The binder covered a surface of a DUF4065 domain-containing protein from Bacilli where helices met loops, presenting aromatic and aliphatic side chains alongside polar and charged ones.

Target sequence: MRELVNHILAVADEHGLEITNLQLQKILYFSLIEAFRRRILTRAQLLEIYTQPFLVWRYGPVVEDLYEEYKIYGSSPILEYGTVSERLNGLNEFIDSQLRRRPFDLVNESHQHMHWINNQDAIVYGRSDIEYTLDDLLQEAS

Starting design, a 63-residue minibinder: MTKEQARALAGLAQIAKRVLGEPVEDGFDPPEPNELTEEDRALLRRLNMTPADAVELYRRARQ

The binder met this surface mainly through its first helix and the loop that followed. All structures and binding outcomes described here were computed, and none was measured. Each mutant was compared with its parent, the best design up to that point, and a substitution was carried forward only where stated.

E25Y replaced a binder loop glutamate whose backbone was hydrogen-bonded to that of target Ser75. The substitution was predicted to be tolerated, with no appreciable change in binding. Tyrosine kept the bond, which suggested that this position worked through its main chain and had little need of a negative charge.

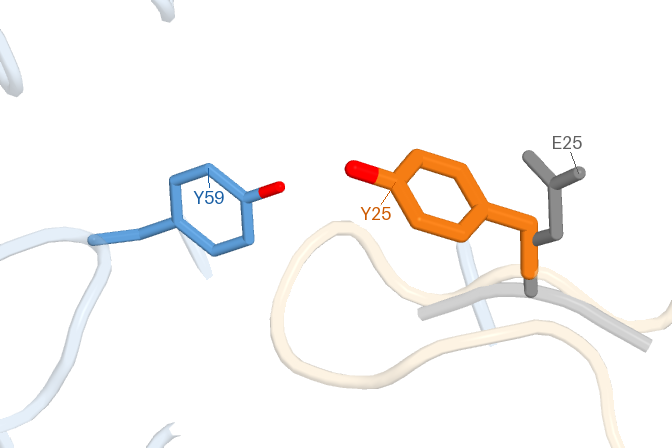
E25Y, with the old side chain in gray, the new one in orange and target Tyr59 in blue. Only one of the repeated predictions is pictured each time, with dashes for its possible hydrogen bonds; the text follows the consensus of the predictions, so the two can differ.

In the binder's first helix, Q14R changed a glutamine that lay against target Ile72 and hydrogen-bonded to the backbone of target Lys71 and Ile72. Predicted binding stayed about the same. Arginine lost those bonds and only grazed Ile72, so the bonds seemed dispensable in this parent.

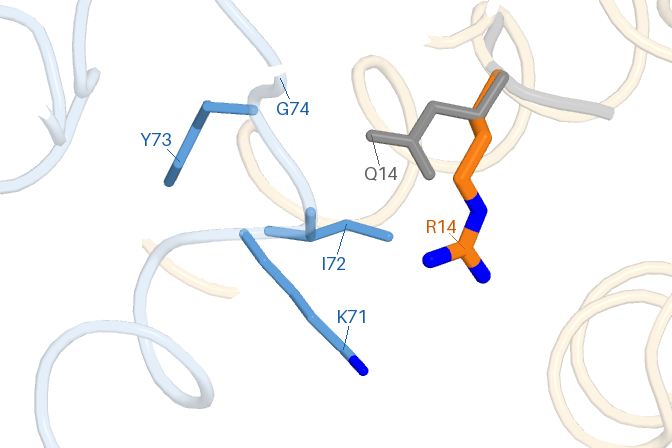
Q14R beside target Lys71, Ile72, Tyr73 and Gly74.

D29T altered a binder loop aspartate that formed a salt bridge with target Arg127. It was predicted to impair binding. The mutant could not be placed reliably on the target, leaving open whether the cause was the missing charge or the branched shape of threonine.

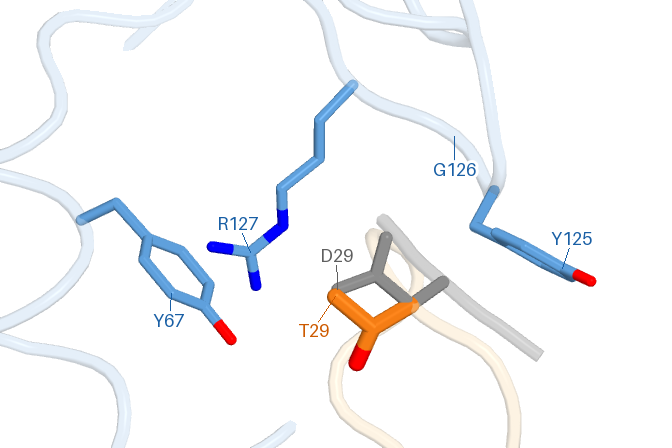
D29T with target Tyr67, Tyr125, Gly126 and Arg127.

Binder Ala10, in the first helix, rested against target Ile72 and Tyr73. The A10T mutant gave a predicted loss, and its position on the target was uncertain. A space suited to a methyl group may have been too tight for a larger, partly polar side chain, and threonine also favors helices less than alanine does.

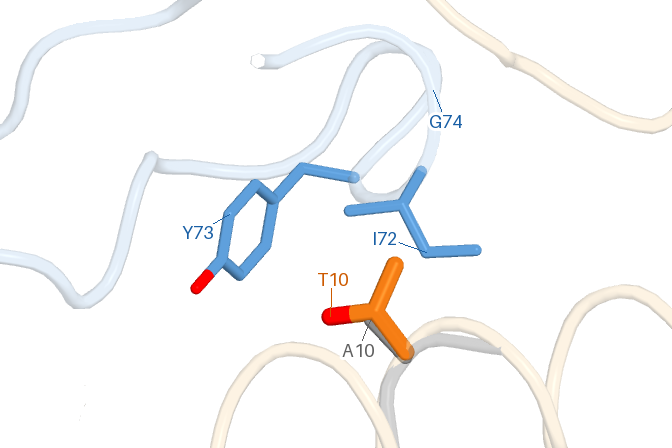
A10T laid onto the parent's pose, with target Ile72, Tyr73 and Gly74.

D29S returned to the binder aspartate that paired with target Arg127. This substitution was predicted to be neutral. Serine formed a hydrogen bond to Arg127 in place of the salt bridge. The charge therefore appeared unnecessary, and the earlier result with threonine more probably reflected branching next to the backbone.

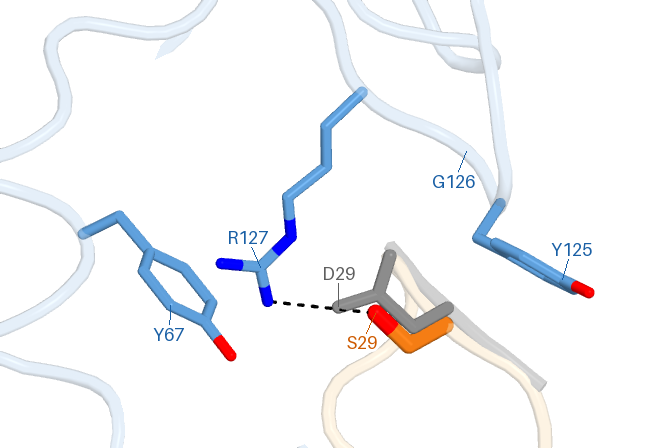
D29S with target Tyr67, Tyr125, Gly126 and Arg127.

E25H placed histidine at the binder loop position that shared a backbone hydrogen bond with target Ser75. The change was predicted to be tolerated, without a gain. Histidine made only marginal contact with Ser75, and binder Asp26 lost its contacts with target Tyr67. Even the main-chain bond at position 25 thus seemed to matter little here.

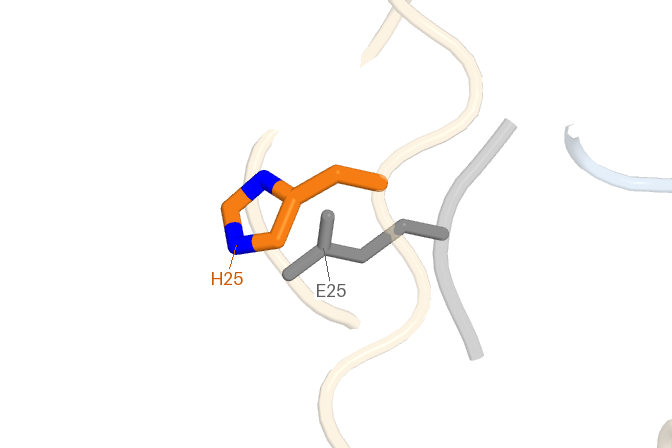
E25H, with no target residue near enough to be drawn.

Further along the binder loop, P30Q replaced a proline that only brushed target Arg58. It was predicted to improve binding greatly, and the mutant became the parent. Gln30 lay against target Trp57 and hydrogen-bonded to target Arg127 and the backbone of target Tyr125. Binder Asp29 switched its salt bridge from Arg127 to Arg58 and gained contact with target Tyr59. Glutamine offered polar groups that proline lacks, and removing the ring may also have freed the loop to settle differently.

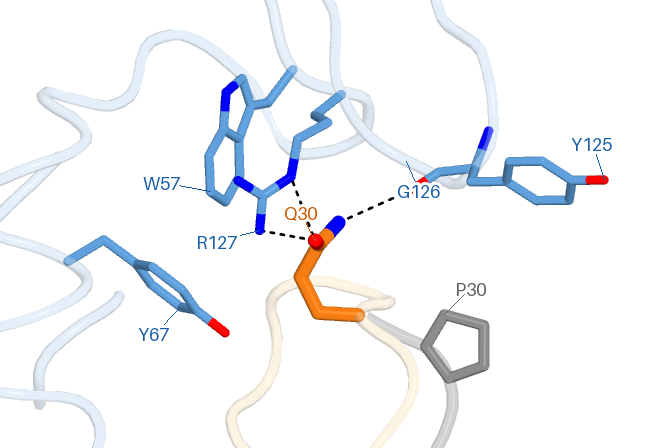
P30Q, with the old binder laid onto the new pose, near target Trp57, Tyr125 and Arg127.

F28D changed the binder loop phenylalanine that sat among target Asn21, Leu22, Gln25, Trp57, Val62 and Tyr67. The result was a large predicted loss, with no dependable placement of the mutant. A short carboxylate would be expected to leave this largely hydrophobic pocket unfilled and to be costly to remove from water.

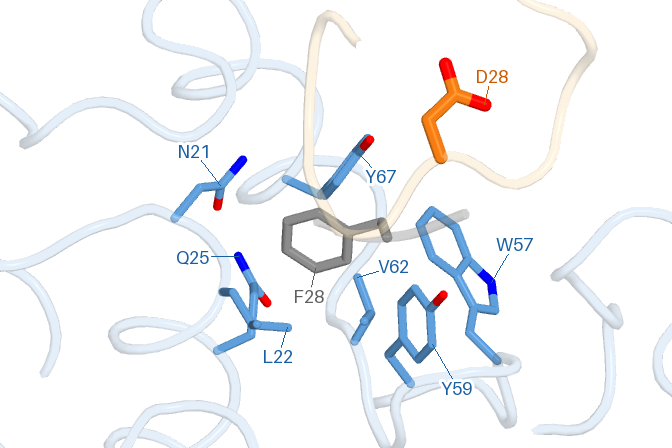
F28D among target residues including Leu22, Trp57, Val62 and Tyr67.

F28I put an aliphatic side chain in place of the same binder ring, in the pocket lined by target Leu22, Trp57, Val62 and Tyr67. It was predicted to be damaging. Isoleucine touched target Leu22, Tyr59 and Tyr67 but no longer reached Asn21, Gln25, Trp57 or Val62, and the salt bridge from binder Asp29 to target Arg58 disappeared. Hydrophobicity alone apparently could not replace the reach and flat face of the ring.

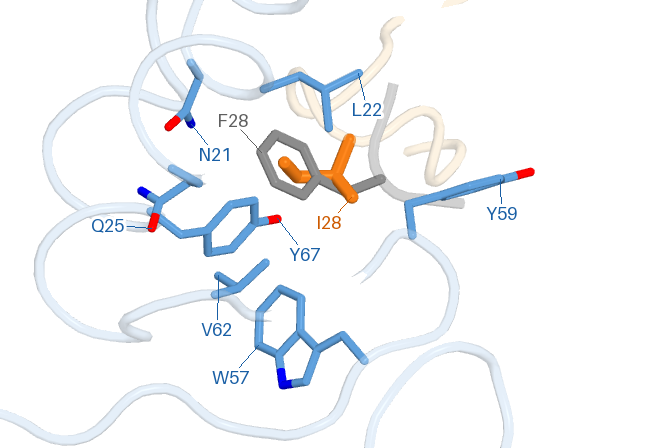
F28I among target residues including Leu22, Trp57, Tyr59 and Tyr67.

The neighboring binder residue, Gly27, made light contact with target Leu22 and Tyr59. G27Y was predicted to impair binding severely. Tyrosine leaned on Leu22, but binder Asp26 lost its hold on target Tyr67, and binder Glu25 lost its backbone bond to target Ser75. The loop probably had to shift to accommodate the added bulk.

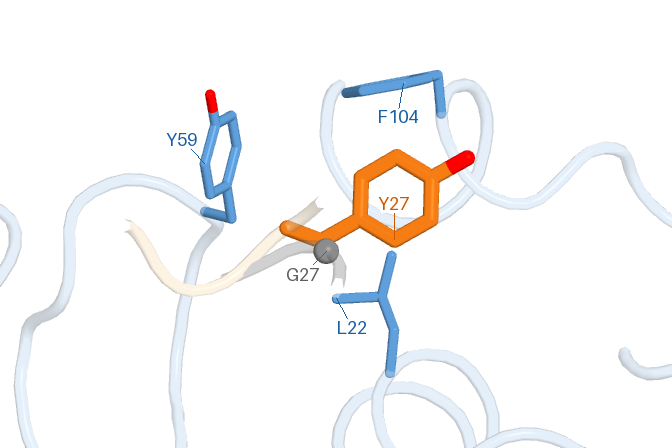
G27Y with target Leu22, Tyr59 and Phe104.

D26L replaced a binder loop aspartate that hydrogen-bonded to target Tyr67 and lay against both that residue and target Gly74. A predicted loss followed. Leucine only skimmed target Ser75, while binder Asp29 and Gln30 lost their packing against target Tyr59 and Trp57, respectively. The small polar side chain may have helped to position the whole loop in a way that leucine could not.

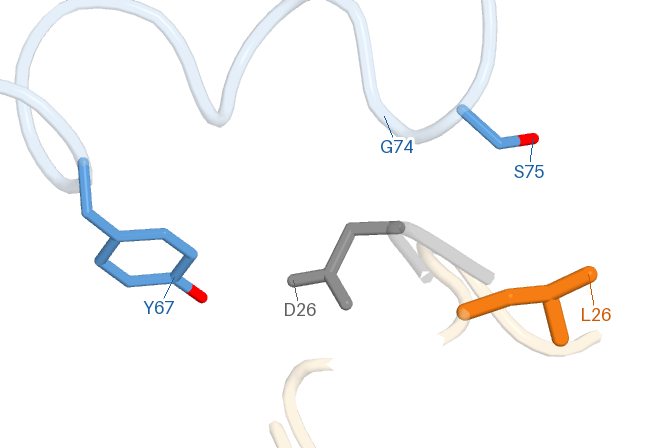
D26L with target Tyr67, Gly74 and Ser75.

Near the start of the binder's first helix, A6F enlarged an alanine that sat against target Leu79. The substitution was predicted to be highly damaging. No reliable arrangement of the complex emerged, but a plausible explanation was that the helix passed too close to the target to admit a phenyl ring.

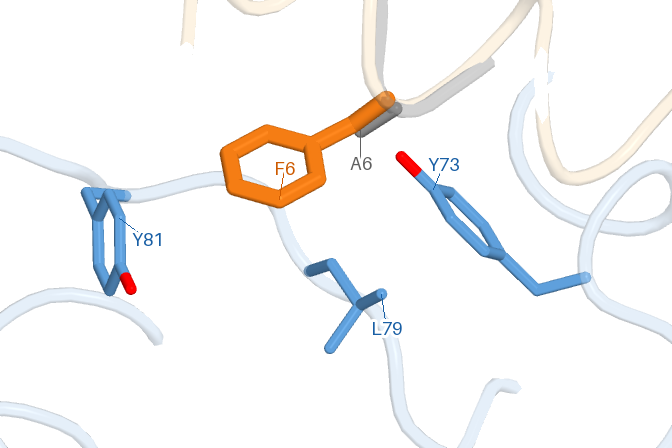
A6F with target Tyr73, Leu79 and Tyr81.

D29G removed the side chain of binder Asp29, which in this parent contacted target Arg58 and Tyr59 and formed a salt bridge with the arginine. It was predicted to be advantageous and was carried forward with P30Q. Glycine itself had only a glancing contact with target Ser75. In the helix, however, binder Arg7 exchanged a backbone hydrogen bond to target Glu69 for a salt bridge and gained packing against target Ile72 and Tyr73, while binder Lys3 lost its salt bridge to target Glu80. The conformational freedom of glycine may have let the loop and helix seat better together.

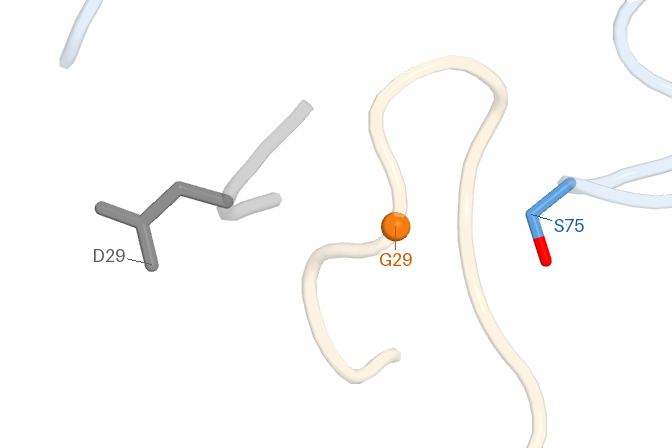
D29G near target Ser75, with the old binder laid onto the new pose.

In the new parent, binder Gln30 lay against target Tyr59 and hydrogen-bonded to it. Q30E, which turned its amide into a carboxylate, was predicted to impair binding. Glutamate left Tyr59 and made only faint contacts with target Arg58, Tyr125, Gly126 and Arg127, forming no salt bridge with either arginine. As the two side chains are similar in size, the added charge or the missing hydrogen-bond donor was the likely cause.

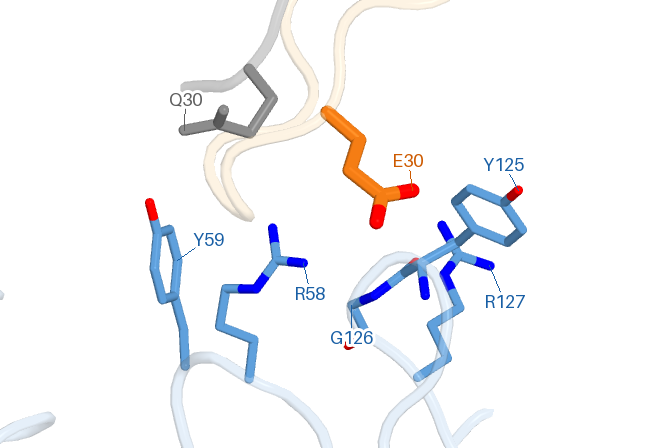
Q30E with target Arg58, Tyr59, Tyr125, Gly126 and Arg127.

Q14R was then made in this parent, where binder Gln14 bonded to the backbone of target Ile72 but no longer to that of target Lys71. It gave a predicted gain and joined P30Q and D29G in the parent. Arginine packed against Ile72, plausibly using its long side chain to cover the nonpolar surface. The same substitution had been neutral earlier, so its value appeared to depend on how the helix sat after the loop changes.

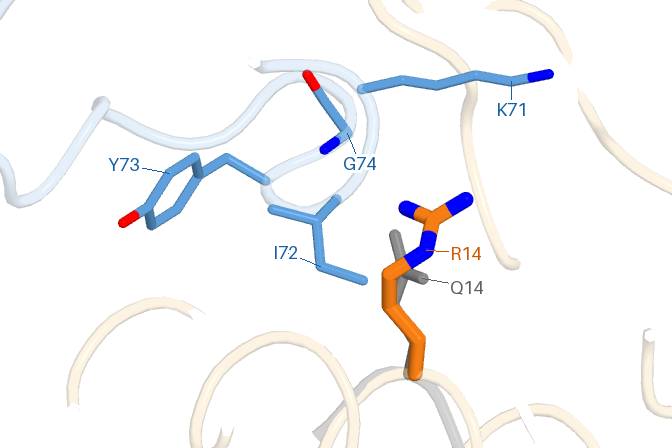
Q14R next to target Lys71, Ile72, Tyr73 and Gly74.

G27Y was revisited with the backbone of binder Gly27 now hydrogen-bonded to target Tyr67. The predicted loss was again large. Tyrosine settled among target Asn21, Leu22, Gln25, Val62 and Tyr67, while binder Phe28 lost contact with Leu22 and Val62. The adjacent rings seemed to compete for one pocket, so the new contacts came at the expense of established ones.

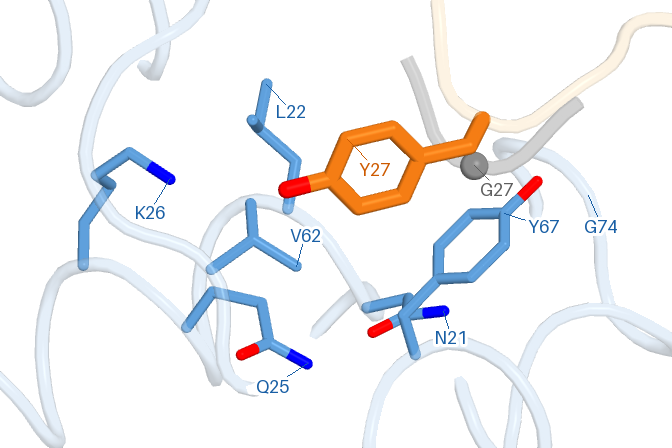
G27Y among target residues including Asn21, Leu22, Gln25, Val62 and Tyr67.

F28I was also repeated, with binder Phe28 now surrounded by target Leu22, Trp57, Tyr59, Val62 and Tyr67. It was predicted to impair binding greatly. Isoleucine retained Leu22, Trp57 and Tyr67 but lost Tyr59 and Val62, and the backbone bond between binder Asp26 and target Ser75 was broken. As before, the shorter, branched side chain probably filled the pocket incompletely.

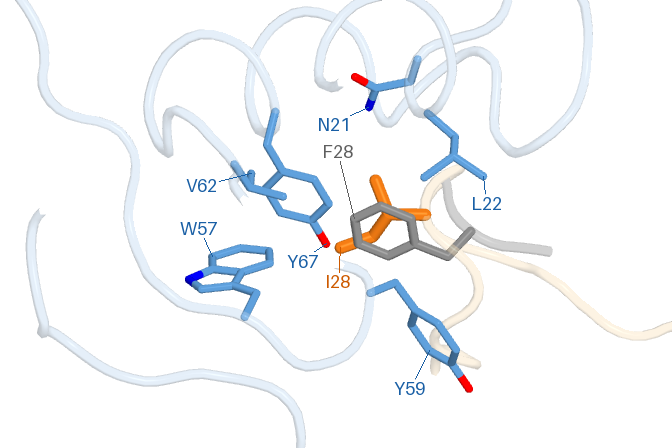
F28I with target Asn21, Leu22, Trp57, Tyr59, Val62 and Tyr67.

Q30E was introduced into the parent carrying Arg14, in which binder Gln30 still packed against and hydrogen-bonded to target Tyr59. This mutant showed a large predicted loss. Glutamate merely grazed target Tyr125. As in the earlier Q30E mutant, binder Arg7 lost its salt bridge to target Glu69 and its contact with target Tyr73, suggesting that the disturbance spread from the loop to the helix.

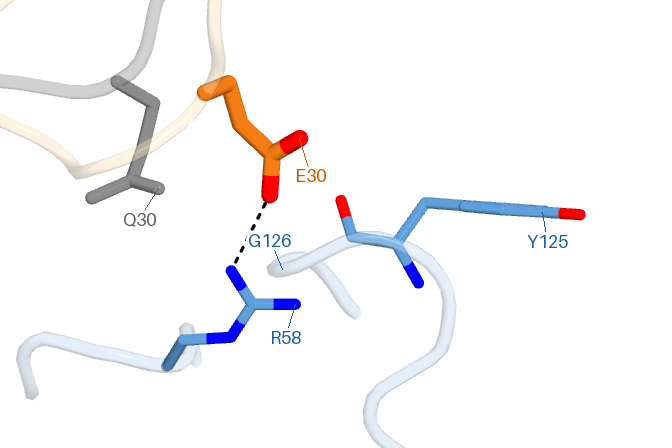
Q30E near target Arg58, Tyr125 and Gly126, with the old binder laid onto the new pose.

R14K exchanged the binder arginine lying against target Ile72 for another positively charged residue. The substitution was predicted to be strongly damaging. Lysine nevertheless kept the Ile72 contact and added a hydrogen bond to the backbone of target Lys71, and binder Phe28 gained contact with target Gln25. The contacts did not explain the result, although it implied that positive charge alone was insufficient.

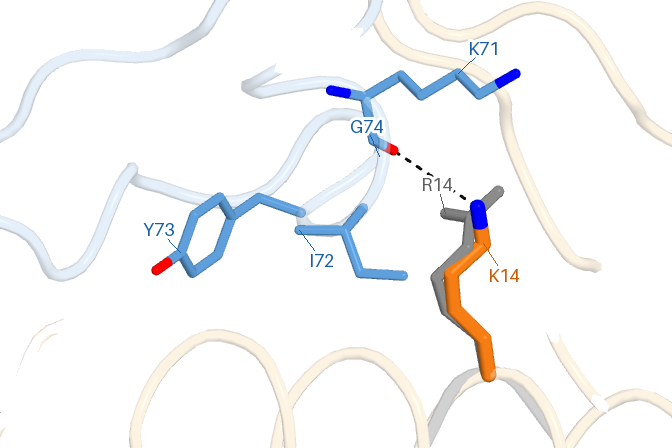
R14K beside target Lys71, Ile72, Tyr73 and Gly74.

The best design overall carried Q14R, D29G and P30Q. Its interface was modelled with confidence, and it was predicted to bind far better than the starting design.

Final sequence: MTKEQARALAGLARIAKRVLGEPVEDGFGQPEPNELTEEDRALLRRLNMTPADAVELYRRARQ

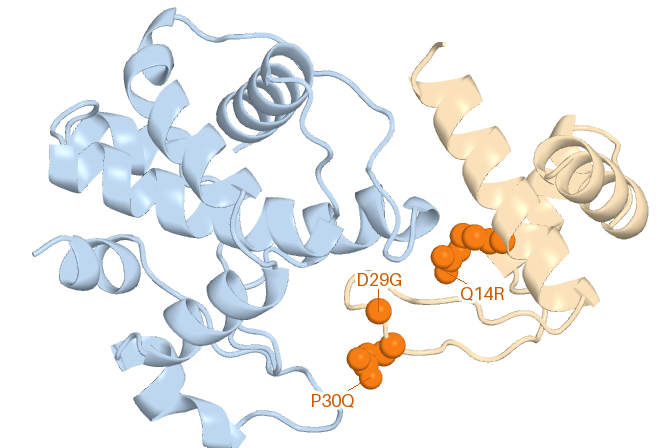
The final complex, with the target in pale blue, the binder in pale orange and the Q14R, D29G and P30Q substitutions as orange spheres.

Taken together, the predictions favored a loop anchored by binder Phe28 in the pocket formed by target Leu22, Trp57, Tyr59, Val62 and Tyr67, where neither aspartate nor isoleucine could stand in for the ring. Glycine was preferred on both sides of this anchor, with tyrosine at binder position 27 and threonine at 29 to be avoided. Position 30 favored the neutral amide of glutamine, finally paired with target Tyr59, over proline or glutamate. Aspartate was preferred to leucine at binder position 26, whereas position 25 accepted tyrosine or histidine in the starting design.

Along the first helix, the predictions favored small side chains where the binder passed close to the target: Ala6 against target Leu79, and Ala10 against target Ile72 and Tyr73. The larger residues tried at these positions were predicted to impair binding. Binder Lys3 and Arg7 lay against target Glu80, with Arg7 forming salt bridges to it and to target Glu69, although neither binder position was varied. At binder position 14, arginine over target Ile72 was favored once the loop carried Gly29 and Gln30, and lysine was to be avoided despite its matching charge.